# Reading a minibinder's interface with FlgN

The starting design is an 86-residue minibinder that lays its long first helix along the helices of its target, the flagellar protein FlgN from an Opitutae bacterium. Its second and third helices add smaller contacts.

Target sequence: MNEAEKSFVQSLNLCETLLRDEKKAIEASDAEAIDAILARKEEAFKELSAAGEKIDYSPTEKPEFASRIESIFLAQQDNLELMGDVLSQQNDEATEIRHGQARLRMVKGAYLPSSTRGDRSLN

Starting binder: EEEEEEEEGLTPEEREELRLKRIEAWVEYLEERIMRQLAIQAEIIKWRIENGGNFEDIIINLETGAKSPYSQYLFMFLLKKLLAKQ

Backbone model:
């Protein structure tokens, strides 16, 4: 195996490890881990792309490489989908809170504080 | 749960504002990371096309792998970025 192929395999190994660890970090809501892994993953994919360009043939022509690239792509898509689900859930919760705030403003606007206690404004 | 204790003694408006601030911070955090994830995915797709990948097969695989309405939205965003680069 030549130097370009060795670098490509090393980048494949790293991407696979980072994607597996990333899934665990997202499931645990571990922001520090997510940040560390994402930064390393960005570098790993750049290295994968660069190493692939140095190979004398297309890496997709080698069945072993093609299979691993596809697995990495599926894992990346799965992690993106997982993060998307978490984001969607958070946006829904924010919408619910904003809707409740609007109702509270309507109720507050309907009451006029007229005295300290014992007034119809208790509702 | 610690937030539940911290919310004790707060007005309803104060409780909701605190909760909303936490959610907004987490949303902003996730949005930035999702954009970085999409950039990685777009680079992978571009590389596959440059290395003889079939564009139709790549699109079909993306559509098949999108299991939720949100993923289908993200998929369309990636496709637009790929087309803009051509």
């Amino acid at each position: 195996m030549n130097e370009a192929e060795k670098s490509f395999v090393q980048s494949l190994n790293l991407c696979e490890t980072l994607l597996r660890d990333e899934k665990k970090a997202i499931e645990a809501s571990d922001a520090e881990a997510i940040d560390a892994i994402l930064a390393r993953k960005e570098e790993a994919f750049k290295e994968l792309s660069a190493a692939g360009e140095k190979i004398d043939y297309s890496p997709t022509e080698k069945p072993e490489f093609a299979s691993r690239i596809e697995s990495i792509f599926l894992a990346q898509q799965d992690n993106l989908e997982l993060m998307g689900d978490v984001l969607s859930q958070q946006n829904d919760e924010a919408t619910e809170i904003r809707h409740g705030q609007a109702r509270l403003r309507m109720v507050k606007g309907a009451y006029l504080p007229s005295s300290t206690r014992g007034d119809r404004s208790l509702n | 749960e610690e937030e539940e204790e911290e919310e004790e003694g707060l007005t309803p408006e104060e409780r909701e504002e605190l909760r909303l601030k936490r959610i907004e911070a987490w949303v902003e955090y996730l949005e930035e990371r999702i954009m970085r994830q999409l950039a990685i995915q777009a680079e992978i797709i571009k590389w596959r096309i440059e290395n003889g990948g079939n564009f139709e097969d790549i699109i079909i695989n993306l559509e098949t792998g999108a299991k939720s309405p949100y993923s289908q939205y993200l998929f369309m965003f990636l496709l637009k970025k790929l087309l803009a680069k051509q």

All structures and binding changes here are computed predictions, not measurements. Each mutant is made from the incumbent, the best design so far. Residues belong to the binder unless marked as the target's.

## Early helix 1

I23 rests against target Q90 and E93. Does I23Q give a binder at least as good as the incumbent?

Prediction: Yes, it matches it, but only improvements are carried forward. Q23 hydrogen-bonds to target Q90 and touches its A94, so this partly polar patch seems to accept either chemistry.

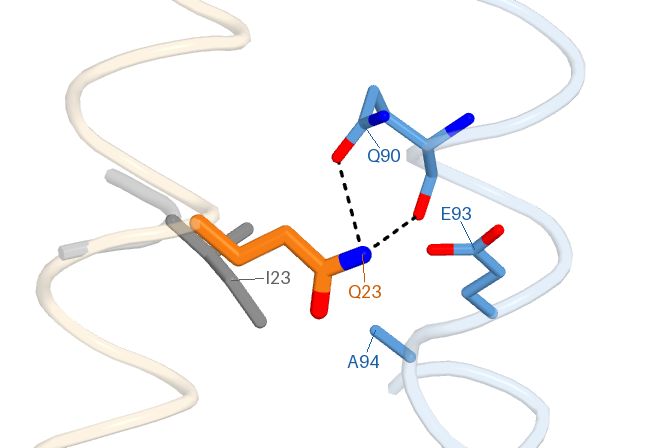
I23Q beside target Q90, E93 and A94, with the old side chain gray, the new one orange and target residues blue. In every panel, a dashed line is a polar contact in that particular model; only those that persist from model to model count as bonds in the text.

L20 packs against target A94, I97 and R98. Does L20P strengthen, weaken or preserve binding?

Prediction: It preserves it. Proline touches only target I97 and tends to disturb helices, so the contacts leave this tolerance unexplained.

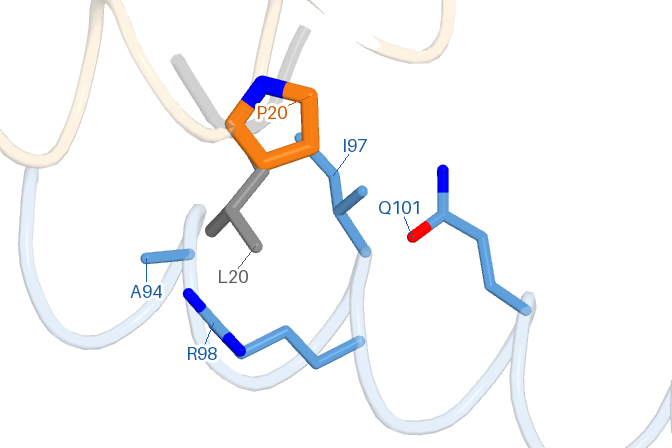
L20P with target A94, I97, R98 and Q101.

## Helix 2, the loop and mid-helix 1

In helix 2, the G65 backbone hydrogen-bonds to target Q77. Would G65T hold the target more firmly?

Prediction: No, about as firmly as before. Threonine packs against that glutamine instead, and K67 meets target E81, perhaps offsetting the lost bond.

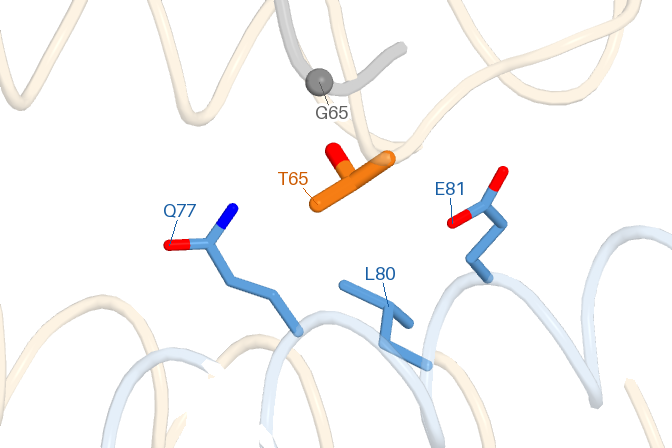
G65T with target Q77, L80 and E81.

In helix 1, Y29 hydrogen-bonds to target D35 and the A31 backbone, and Q41 touches target Q76 and L80. In helix 2, L62 grazes target Q77. Do Y29F, Q41L and L62V together at least equal the incumbent?

Prediction: Yes, this mutant surpasses it and becomes the incumbent. F29 lies against target A31, I34 and D35, and L41 against target F73 and Q76. V62 meets target F73 and Q77, bonding to the latter through its backbone. Added nonpolar contact may help, though no mutation can be credited alone.

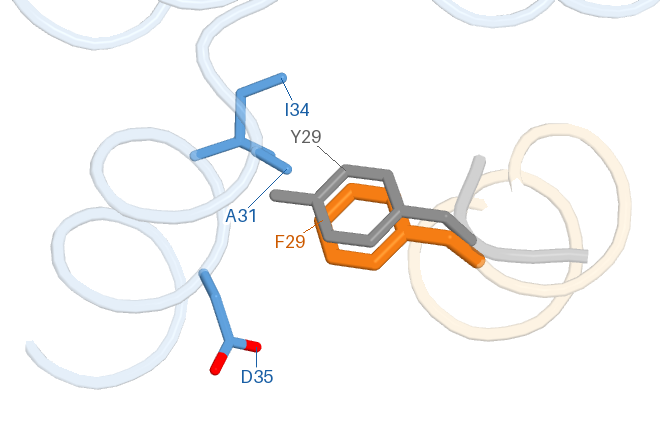
Y29F with target A31, I34 and D35.

Loop residue A66 hardly reaches target Q77 and E81. What is the best estimate of A66F's effect on binding?

Prediction: It strengthens it, and A66F joins the incumbent. The ring settles against target Q77, L80 and E81, probably filling space that alanine leaves empty, and S71 gains contact with target E81.

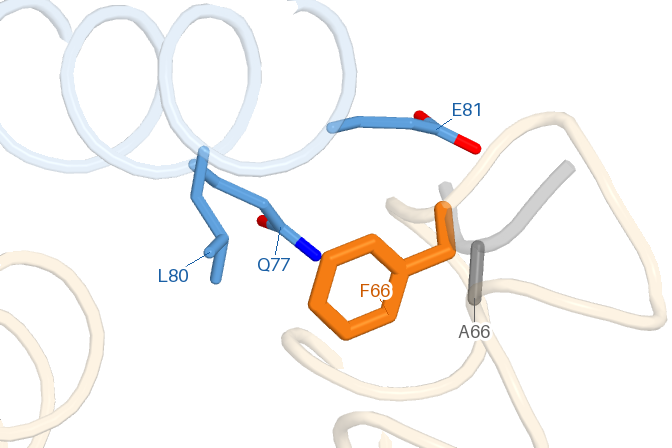
A66F with target Q77, L80 and E81.

## Polar contacts along helix 1

R36 forms salt bridges with target D35 and E42, Q37 hydrogen-bonds to target E22, K41 and Q76, and W47 covers target P59, T60 and I69. Would R36V, Q37N and W47D tighten the hold?

Prediction: No, it stays about the same. V36 touches only target L38, N37 keeps the hydrogen bonds, and D47 bonds to target S49 near the target's like-charged E53. Why the losses cost so little is unclear.

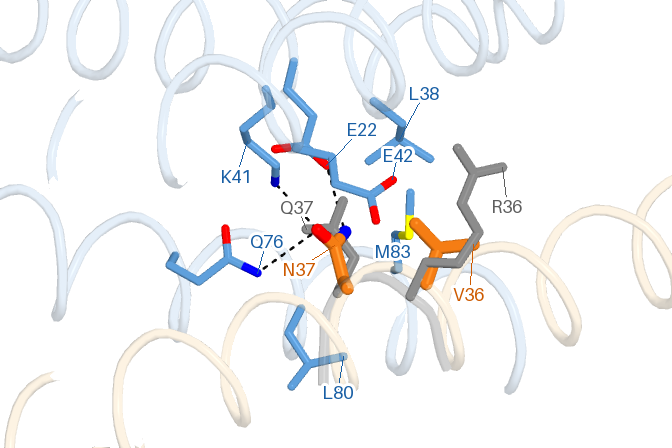
Q37N and R36V with target E22, L38, K41, E42 and Q76.

E24 forms a salt bridge with target R98. Does E24M clear the bar set by the incumbent?

Prediction: Yes, it draws level. Methionine only brushes target A94 and R98, suggesting that the bridge adds little.

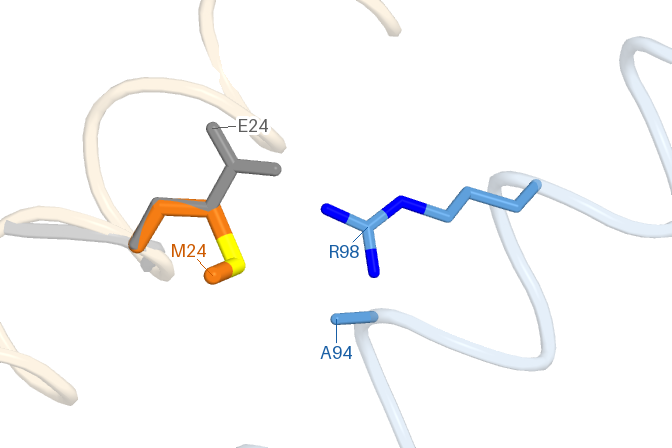
E24M with target A94 and R98.

R33 pairs with target D35 and leans on its L38 and M83. Is binding stronger, weaker or preserved with R33K?

Prediction: Preserved, by this estimate. Lysine keeps these contacts, probably because it too is long and positive.

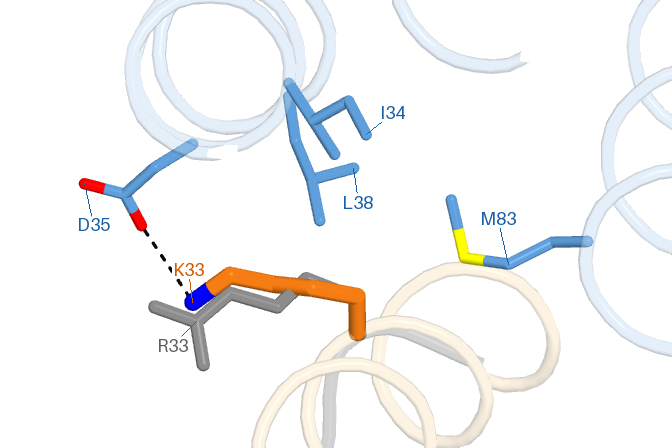
R33K with target D35, L38 and M83.

## The central face and its flanks

In the loop, F66 lies against target Q77, L80 and E81. Would F66H grip more firmly?

Prediction: No, less firmly. Histidine hydrogen-bonds to target E81 but loses the packing, which suggests that nonpolar coverage matters more here.

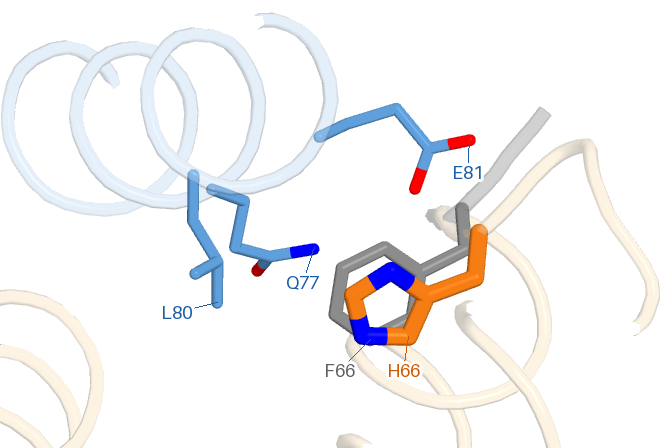
F66H with target Q77, L80 and E81.

In helix 1, I23 touches target Q90 and E93, and I34 target M83 and L87. F66 covers target Q77, L80 and E81. Does combining I23K, I34V and F66M keep pace with the incumbent?

Prediction: No, it falls short. K23 gains a salt bridge to target E93 and V34 keeps its partners, but M66 makes scant contact. Losing the ring is a plausible cause, though not isolated here.

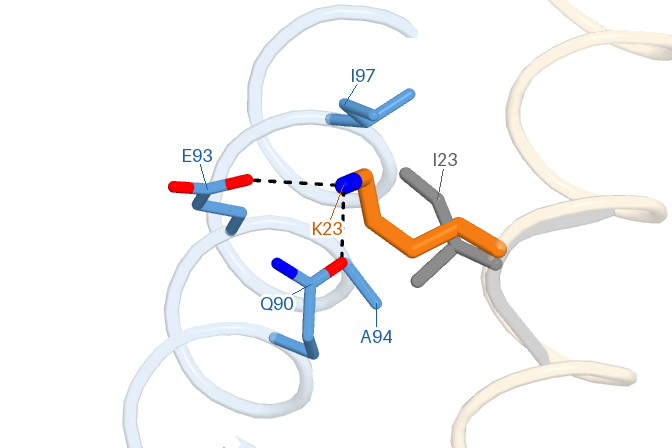
I23K with target Q90, E93, A94 and I97.

I34 sits against target M83 and L87, R36 pairs with target D35 and E42, and Q37 bonds to target E22, K41 and Q76. Do I34D, R36Q and Q37K strengthen, weaken or preserve binding?

Prediction: They weaken it greatly. The mutant cannot be placed reliably, so its contacts are unknown. A charge facing nonpolar residues may contribute.

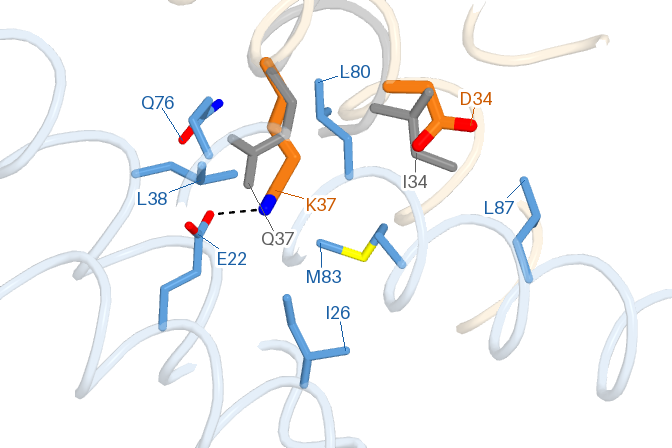
Q37K and I34D with target E22, Q76, M83 and L87.

Early in helix 1, E16 touches target I97. Would E16D hold on more firmly?

Prediction: No, about as firmly. Aspartate keeps the charge and the contact, so length seems unimportant here.

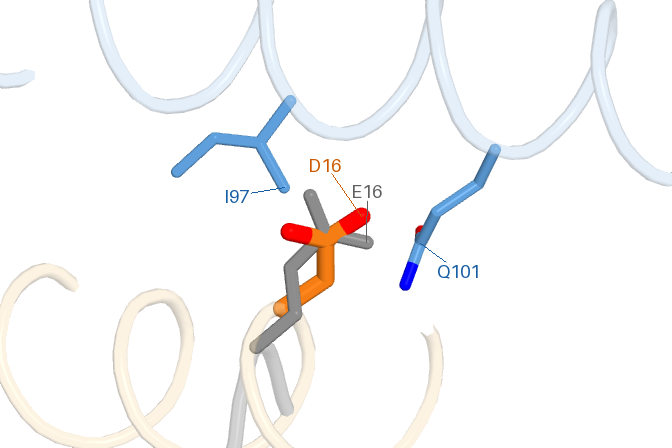
E16D with target I97 and Q101.

I34 contacts target M83 and L87. Loop residue K67 pairs with target D78 and makes a backbone hydrogen bond to target E81, while F75 in helix 3 covers target L80 and G84. Do I34K, K67L and F75Y measure up to the incumbent?

Prediction: No, they fall far short. K34 touches target L80 and L87, L67 trades its polar bonds for target L80, and Y75 has no lasting contact. Both the charge among leucines and the lost contacts could be responsible.

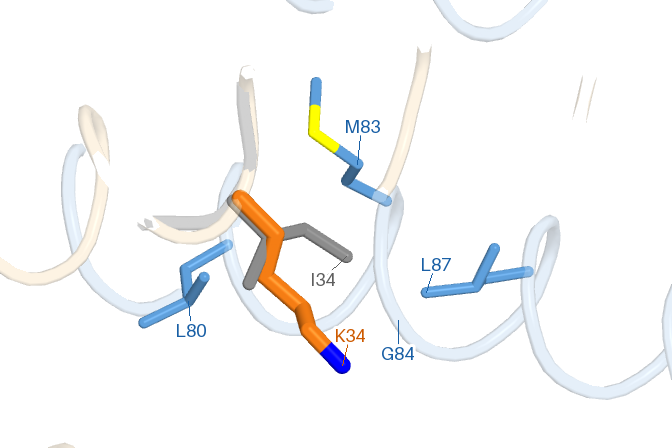
I34K with target L80, M83, G84 and L87.

L20 meets target A94, I97 and R98, K67 target D78 and E81, and F75 target L80 and G84. How does binding fare with L20M, K67P and F75L?

Prediction: It weakens sharply. M20 retains target A94 and I97, P67 only skims target E81, and L75 has no stable partner. Since position 20 tolerates even proline, the other mutations are likelier causes.

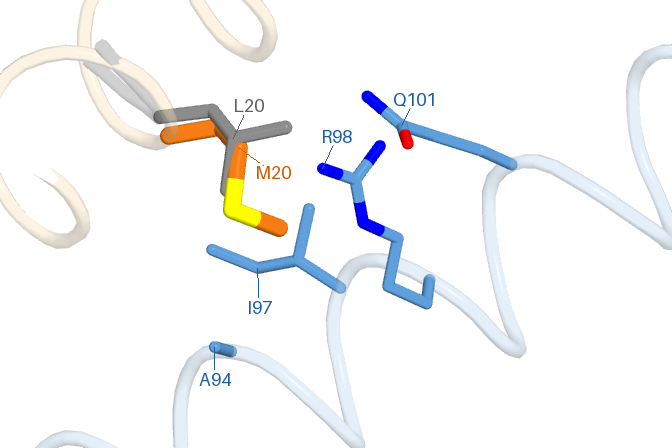
L20M with target A94, I97, R98 and Q101.

In helix 1, E31 rests on target L87. Would E31W give a firmer hold?

Prediction: No, much the same. Tryptophan touches the same leucine, its bulk apparently finding nothing more to cover.

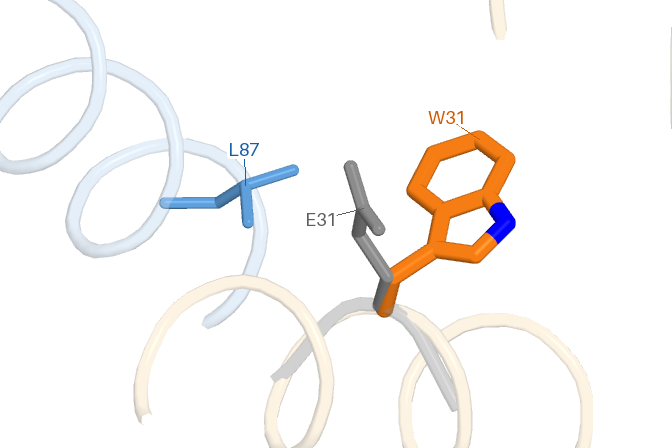
E31W with target L87.

Along helix 1, L30 touches target M83, V86 and L87, L38 target L80, and R48 target F73. Is a mutant with L30H, L38W and R48Q at least as good as the incumbent?

Prediction: No, it is far worse. H30 loses target M83, W38 keeps target L80, Q48 shifts to target I69, and F75 loses its packing. Polarity at 30 or crowding at 38 may be to blame.

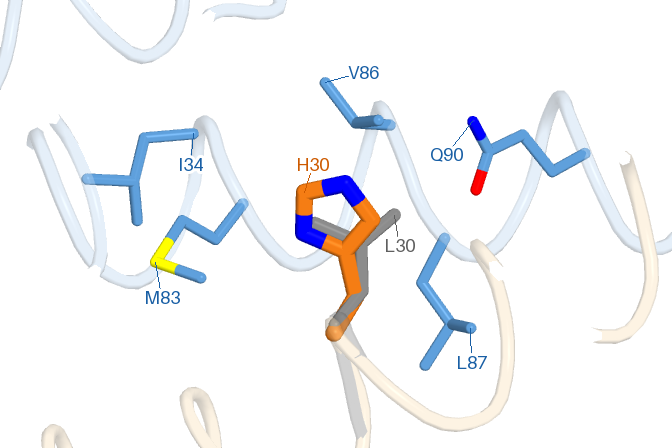
L30H with target M83, V86 and L87.

## Beside target F73 and Q90

In helix 2, V62 touches target F73 and bonds through its backbone to target Q77. Does the reversal V62L strengthen, weaken or preserve binding?

Prediction: It preserves it. Leucine keeps these contacts, hinting that the earlier gain owes more to Y29F, Q41L or both.

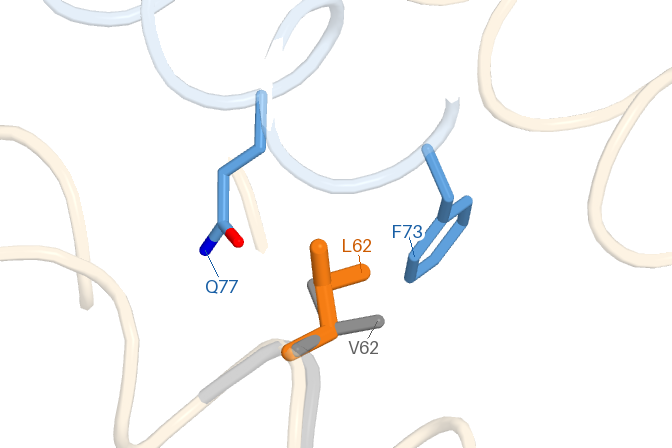
V62L with target F73 and Q77.

In helix 1, V27 nestles against target L87, Q90 and N91. Would V27I bind more firmly?

Prediction: No, about equally. Isoleucine has the same partners, so its extra carbon appears to fit without helping.

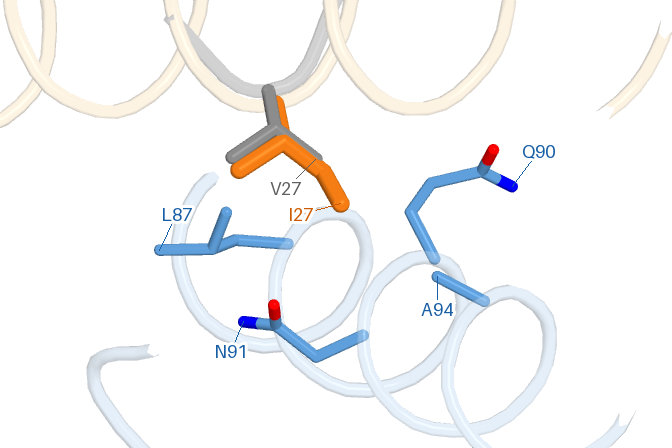
V27I with target L87, Q90, N91 and A94.

Neighbouring W26 lies across target S29, A31 and Q90. Does W26R meet the incumbent's standard?

Prediction: Yes, it matches it. Arginine hydrogen-bonds to target Q90, possibly making up for the lost ring contacts.

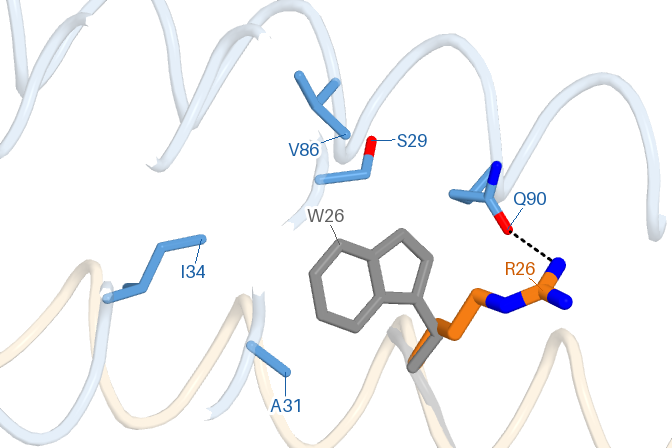
W26R with target S29, A31 and Q90.

## The whole interface

The best design carries Y29F, Q41L, L62V and A66F. Its interface is confidently modelled, and its predicted binding is far better than the starting design's.

Final binder: EEEEEEEEGLTPEEREELRLKRIEAWVEFLEERIMRQLAILAEIIKWRIENGGNFEDIIINVETGFKSPYSQYLFMFLLKKLLAKQ

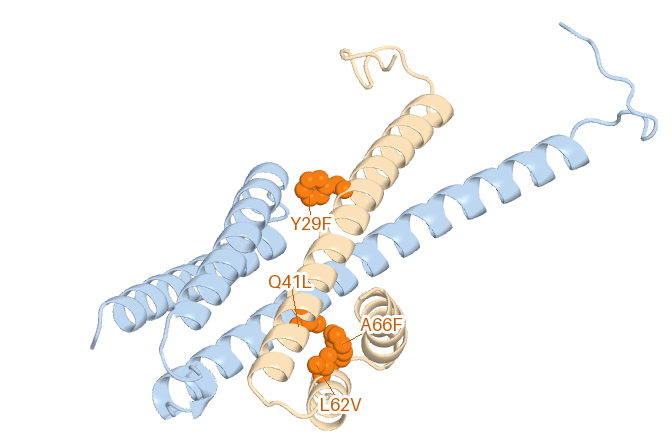
The final complex, with the target pale blue, the binder pale orange and side chains changed from the start as orange spheres.

The predictions favor a nonpolar centre: L30 and I34 against target M83 and L87, L38 and F75 against target L80, and L41 against target F73, with F29 nearby on target A31 and I34. Support for these comes from combined mutations. The clearest single preference is phenylalanine at 66, over alanine or histidine. Around this centre, the favored design keeps a hydrogen-bonding amide at 37 and a positive K67 facing target D78.

Positions 16, 20, 23, 24, 26, 27, 31, 33, 62 and 65 each accept a substitution without predicted gain. The predictions argue against combinations that put charge at 34, pair polarity at 30 with bulk at 38, or replace K67 and F75 together.